# Mutational analysis of a minibinder against an ArsR family transcriptional regulator

Target, an ArsR family transcriptional regulator: MEGHGTGGPARREDEMLRTPVHGTRLDILEWLKDPAAHFPPQRHADPAEHGVHAGPVAARLGVSRRVAETHLGLLTRLGLLRATRIRRRTYYRRDEVRIAEVARMFEKGW

Starting binder: MRRELSDEEVEEIARRYERAEFILEEIFGDEFEEALRGATPAERVRIKARFLLALYDVLGGSEEVKRKLREALQ

Folding the sequences together gives this model.
């Protein structure tokens, strides 16, 4: 295993600037901008109105429902999602009012 | 479009990101912490700015704040 780099003199690209920032909870937030585009229809709650339950999120992430619920719960505690219980299931949607408030908290120091 | 930041600018930006650091840690978890491990002060600012910019984009945050974060990445 040779440690020889094959790099040319091209140093215009910073690895930090080219490395995309990804994250499971970031993906969830992105998908919930338009739940109907990313998740199947739901029997008891319109995804566009109430968001999605943990099952479809778990399926899309390739994780257990419990893991998905942990992500969704954390986002809800941060104020980025709102949870609504309908029948015996919890549905999660973006809370756009609270999201705007959270974003403004960061902006107060600028 | 590359712009170098002075030491004072780096420190001011770092102070602003301390208020966001809790949420970044919660959103990104160990990946954020590992990205910061071993980083110089200037690298930490850029890393935090990258993570915050990604979050702001998904949140729909202020374009002014996003512009300032992009400047920190230059």
């Amino acid at each position: 295993m040779e440690g020889h780099g094959t790099g040319g003199p091209a140093r215009r690209e910073d690895e930090m600037l080219r490395t995309p920032v990804h994250g499971t909870r970031l993906d969830i937030l992105e998908w919930l901008k338009d739940p109907a585009a990313h998740f199947p229809p739901q029997r008891h709650a319109d995804p566009a109105e109430h968001g999605v339950h943990a099952g479809p999120v778990a399926a899309r992430l390739g994780v257990s429902r419990r893991v998905a619920e942990t992500h969704l719960g954390l986002l809800t505690r941060l104020g980025l999602l709102r949870a609504t219980r309908i029948r015996r299931r919890t549905y999660y949607r973006r809370d756009e009012v609270r999201i705007a408030e959270v974003a403004r908290m960061f902006e107060k120091g600028w | 479009m590359r712009r170098e930041l002075s030491d004072e600018e780096v420190e001011e930006i770092a102070r602003r990101y301390e208020r966001a650091e809790f949420i970044l840690e919660e959103i990104f978890g160990d990946e954020f912490e590992e990205a910061l491990r071993g980083a110089t002060p200037a690298e930490r600012v850029r890393i935090k700015a990258r993570f915050l910019l990604a979050l702001y984009d998904v949140l729909g945050g202020s374009e002014e704040v996003k512009r300032k974060l992009r400047e920190a990445l230059q």

All structures and binding outcomes described here are computational predictions, and none comes from an assay.

## 1. Arg50Lys

Arg50Lys, in binder helix 3, is superior to the starting design by the score and becomes the working design. Arginine hydrogen-bonds to the backbone of target Met16, Leu17 and Thr19. Lysine keeps the bonds to Met16 and Thr19 and rests against target Leu17 and Val21. Binder Arg46 now reaches target Leu17, and binder Glu43 meets target Glu13 despite their like charges. The shorter cation may let this helix settle more closely.

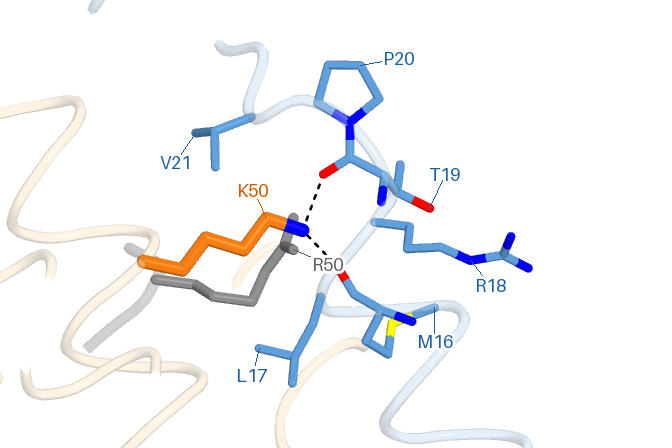
Arg50Lys, with the old side chain in gray, the new one in orange and target residues Met16 to Val21 in blue. Dashes in these pictures mark polar contacts in a single prediction; the description keeps to bonds found in a majority of the models.

## 2. Arg16Lys

In helix 1, Arg16Lys scores about level with the working design and is not retained. Arginine lies against target Gly109, whereas lysine only grazes target Phe106 and Gly109. Binder Ile23 loses target Phe106, but the like-charge pairing of binder Glu43 with target Glu13 also disappears, so these effects may cancel.

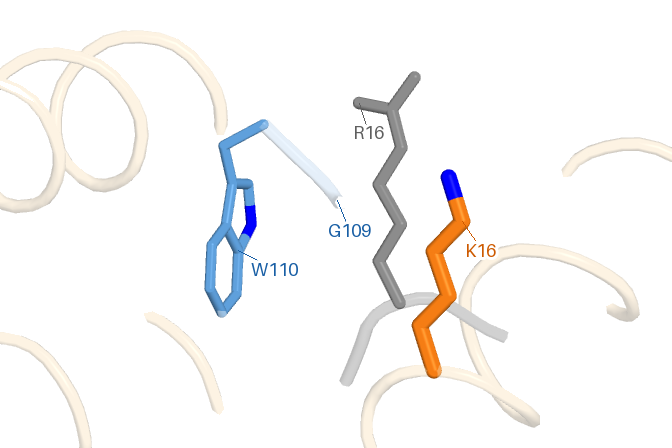
Arg16Lys beside target Gly109 and Trp110.

## 3. Tyr56Phe

Tyr56Phe, in helix 3, makes no appreciable difference to the score, and tyrosine stays. Removing the hydroxyl removes a hydrogen bond to target Glu107, while the ring keeps target Ala103 and Phe106 and adds Val102. The bond is apparently dispensable or offset by new packing.

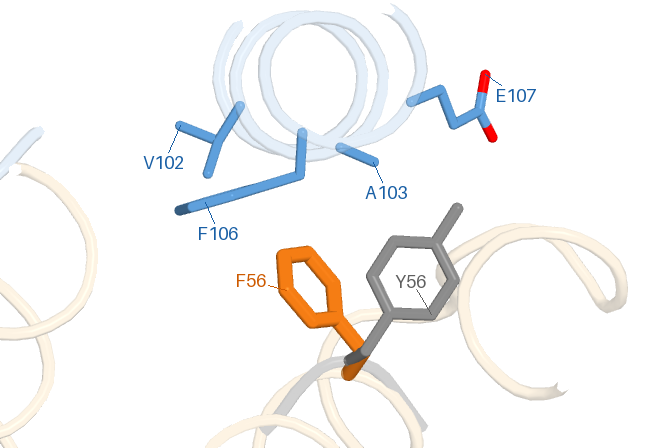
Tyr56Phe with target Val102, Ala103, Phe106 and Glu107.

## 4. Tyr56Leu

The Tyr56Leu candidate is comparable to the working design, which is kept. Leucine touches only target Ala103, giving up the tyrosine's contacts with Phe106 and Glu107. Together with the phenylalanine result, this suggests that neither hydroxyl nor ring is essential here.

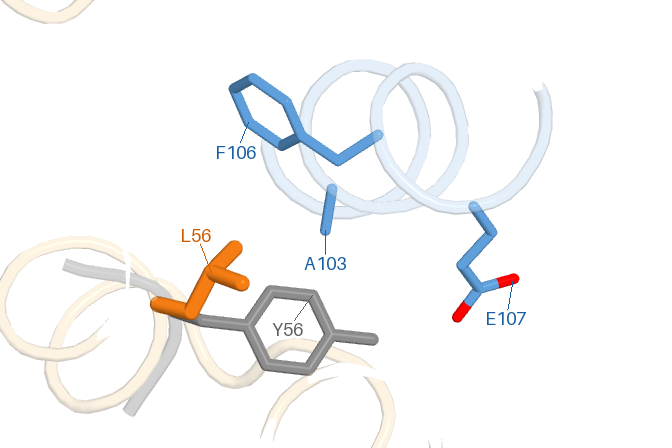
Tyr56Leu with target Ala103, Phe106 and Glu107.

## 5. Val58Leu

Val58Leu, in helix 3, brings a large predicted loss and is discarded. Valine nestles among target Leu26, Leu29 and Glu30, and its backbone hydrogen-bonds to target Arg94. The leucine complex cannot be modelled reliably, so its contacts are unknown. The site plausibly fits a compact side chain too closely to admit a longer one.

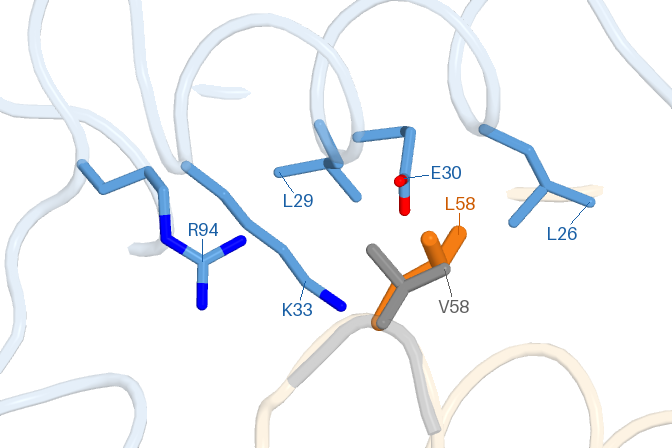
Val58Leu with target Leu26, Leu29, Glu30, Lys33 and Arg94.

## 6. Arg19Val

With Arg19Val in helix 1, the score is essentially unchanged, and the working design stands. Both side chains contact target Met105, which suggests that this contact needs only hydrocarbon surface. Added contacts elsewhere, including binder Ala72 with target Trp110, yield no net benefit.

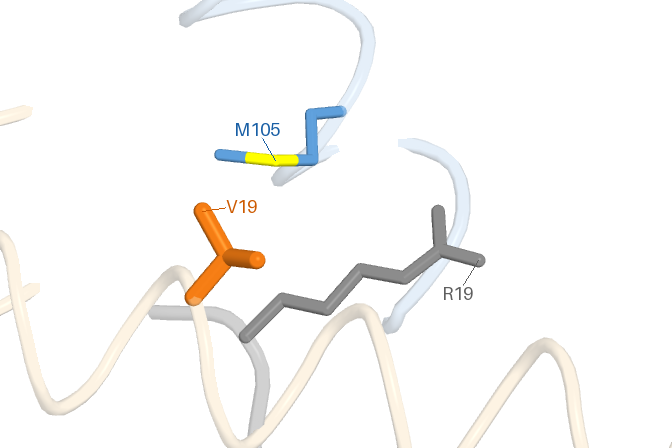
Arg19Val beside target Met105.

## 7. Ala54Trp

Ala54Trp, in helix 3, is far inferior by the score and is dropped. Alanine sits against target Val21, and tryptophan also reaches target Pro20. Elsewhere, however, binder Tyr17 and Lys68 both lose target Trp110, and binder Arg16 approaches the similarly charged target Lys108. The bulky indole may shift the whole binder.

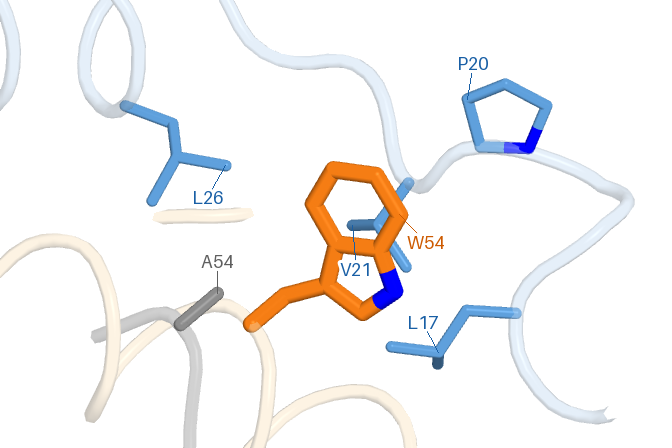
Ala54Trp with target Leu17, Pro20, Val21 and Leu26.

## 8. Ala35Asp, Val58Phe and Ser62Arg

Combining Ala35Asp in helix 2, Val58Phe in helix 3 and Ser62Arg in a loop gives a large predicted loss, and none is retained. No dependable arrangement of the complex emerges. In the working design, binder Ala35 only brushes target Arg12 and Met16, as binder Ser62 does target Glu107. Given the Val58Leu result, crowding at binder position 58 is a reasonable suspect, but this candidate does not separate the mutations.

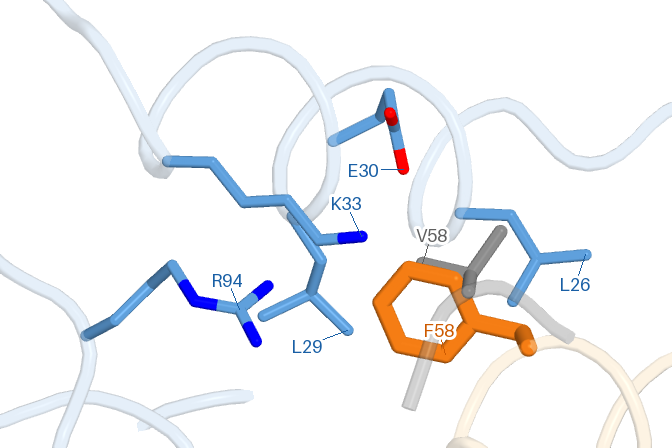
Val58Phe with target Leu26, Leu29, Glu30, Lys33 and Arg94.

## 9. Tyr17Leu

Tyr17Leu, in helix 1, produces a predicted gain and enters the working design. Leucine lies against target Trp110, as tyrosine does, and binder Glu31 gains contact with target His22. A smaller, wholly nonpolar side chain may fit the indole better, although the contacts alone do not establish the cause.

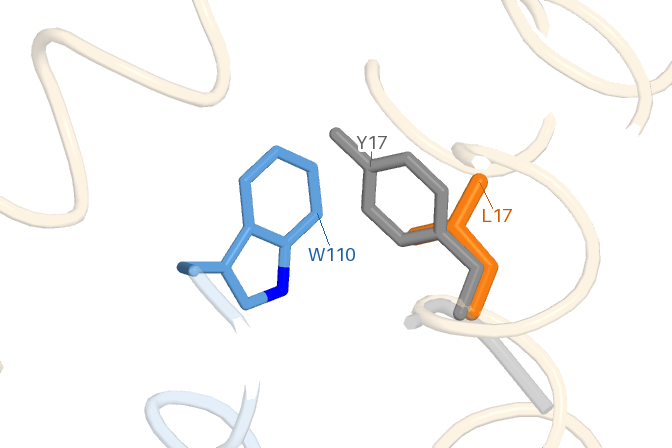
Tyr17Leu beside target Trp110.

## 10. Leu59Gln

The helix 3 mutation Leu59Gln is inferior by the score, so leucine remains. Glutamine still touches target Ile99, but the backbone hydrogen bond from this position to target Arg94 is lost, as are the contacts of binder Arg16 with target Gly109 and binder Tyr56 with target Ala103. New hydrogen bonds elsewhere do not compensate. A polar amide probably suits this hydrophobic patch poorly.

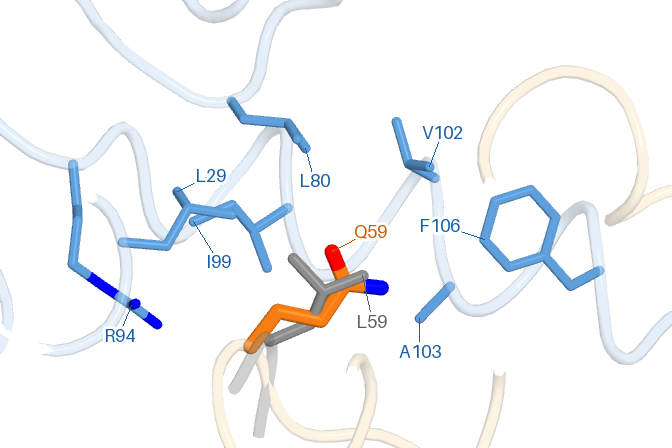
Leu59Gln with target residues including Leu29, Arg94, Ile99 and Phe106.

## 11. Ile23Thr

Ile23Thr, in helix 1, results in a predicted loss and is set aside. Both residues touch target Phe106, but threonine offers less nonpolar surface and carries a hydroxyl that may be costly to bury. Binder Arg2 also loses its salt bridge to target Asp14, and new hydrogen bonds from binder Arg16 and Ser62 do not restore the score.

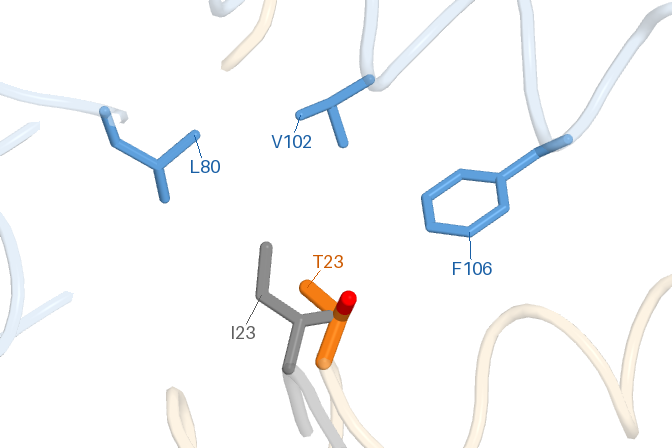
Ile23Thr with target Leu80, Val102 and Phe106.

## 12. Ile23Tyr

At the same position, Ile23Tyr is superior by the score and is carried forward. Whereas isoleucine meets only target Phe106, tyrosine spans target Leu78, Val102, Met105 and Phe106. The ring appears to cover hydrophobic surface that smaller residues leave unused, outweighing the loss of backbone hydrogen bonds from binder Asp57 and Leu59 to target Lys33 and Arg94, respectively.

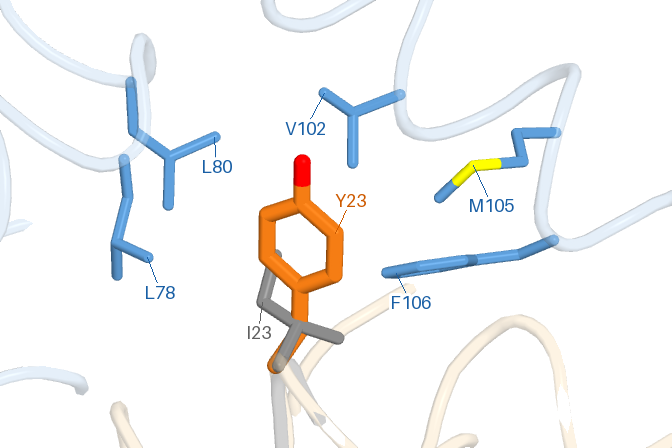
Ile23Tyr with target Leu78, Leu80, Val102, Met105 and Phe106.

## 13. Arg16Lys

Applied to the updated working design, Arg16Lys is neutral by the score and is not adopted. Lysine reproduces the arginine's hydrogen bond to the backbone of target Gly109 and its contacts with Gly109 and Trp110. Either long, positively charged side chain seems adequate here.

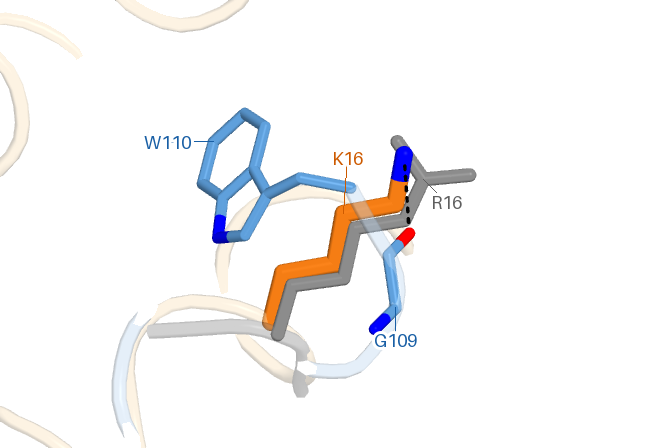
Arg16Lys near target Gly109 and Trp110.

## 14. Arg16Lys, Glu43His and Ala72Val

Arg16Lys, together with Glu43His in helix 3 and Ala72Val in helix 4, yields a predicted gain, and all three join the working design. Binder Lys16 preserves the arginine's contacts. Binder His43 touches target Glu13 without the glutamate's charge repulsion, although binder Arg46 loses its salt bridge to that residue. Binder Val72 presses against target Trp110, which alanine scarcely reaches. Because Arg16Lys alone is neutral, the gain probably involves one or both of the other mutations, whose contributions are unresolved.

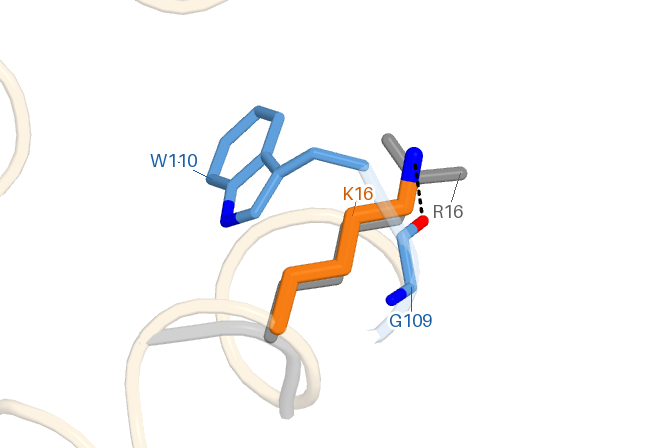
Arg16Lys with target Gly109 and Trp110.

## 15. Ala20Ile

The candidate carrying Ala20Ile in helix 1 is inferior by the score and is not kept. Alanine and isoleucine both contact target Phe106. Around target Trp110, binder Ile13 and Leu52 gain contact while binder Lys16 loses it. The larger, branched residue may disturb the seating of helix 1, although the contacts give no clear explanation.

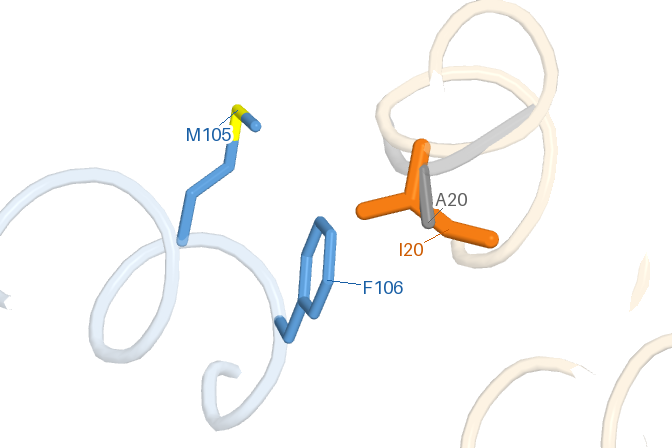
Ala20Ile beside target Met105 and Phe106.

## 16. Arg2Met

Arg2Met, in the binder's N-terminal loop, leaves the score about the same, and arginine is retained. Arginine forms a salt bridge with target Asp14 but also lies near the positive target Arg18. Methionine keeps only the contact with target Leu17, so the lost attraction and relieved repulsion may balance.

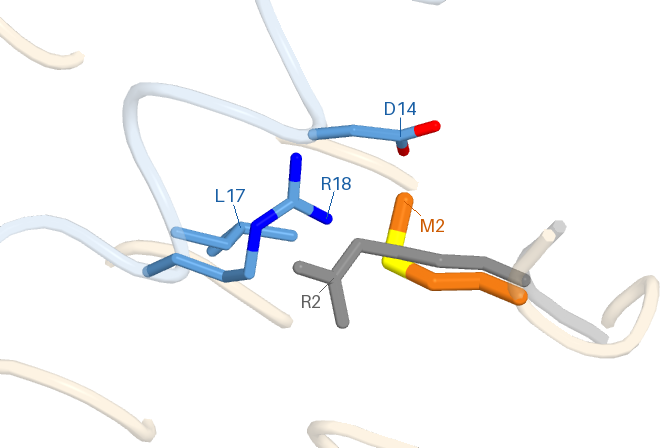
Arg2Met with target Asp14, Leu17 and Arg18.

## Final design and target preferences

The best design overall is candidate 14, which carries Arg16Lys, Tyr17Leu, Ile23Tyr, Glu43His, Arg50Lys and Ala72Val. It is far superior to the starting design by the score, and its interface is predicted with confidence.

Final binder: MRRELSDEEVEEIARKLERAEFYLEEIFGDEFEEALRGATPAHRVRIKAKFLLALYDVLGGSEEVKRKLREVLQ

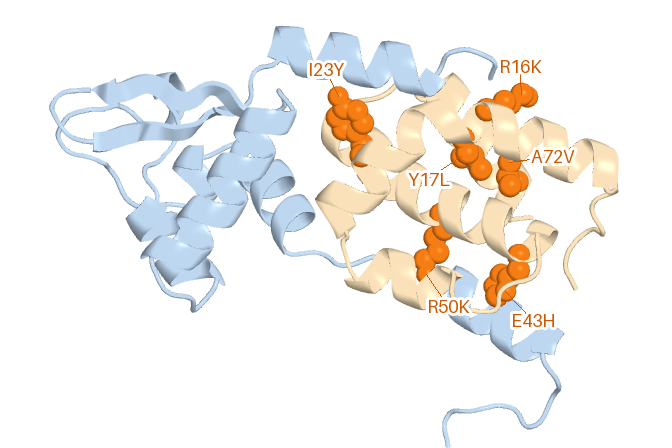
The final complex, with the target in pale blue, the binder in pale orange and side chains that differ from the start as orange spheres.

The predictions favor a largely hydrophobic interface carried by binder helices 1 and 3, with side-chain size matched to each site. Binder position 23 does best with tyrosine across target Leu78, Val102, Met105 and Phe106, and position 59 with leucine against target Ile99 and Phe106. Compact residues are preferred at binder Ala20, Ala54 and Val58, which face target Phe106, Val21 and the helix bearing Leu26, respectively. Target Trp110 is met by aliphatic residues, including binder Leu17 and Val72.

Among polar contacts, the predictions favor lysine at binder position 50 for the backbone of target Met16 and Thr19, and accept lysine or arginine at position 16 for target Gly109. Avoiding an acidic residue opposite target Glu13 may help, although binder His43 and Val72 are supported only in combination. Binder positions 2, 19 and 56 tolerate the substitutions examined. The changes to avoid, by these predictions, are added bulk at binder positions 20, 54 and 58, a small polar residue at 23 and a polar amide at 59.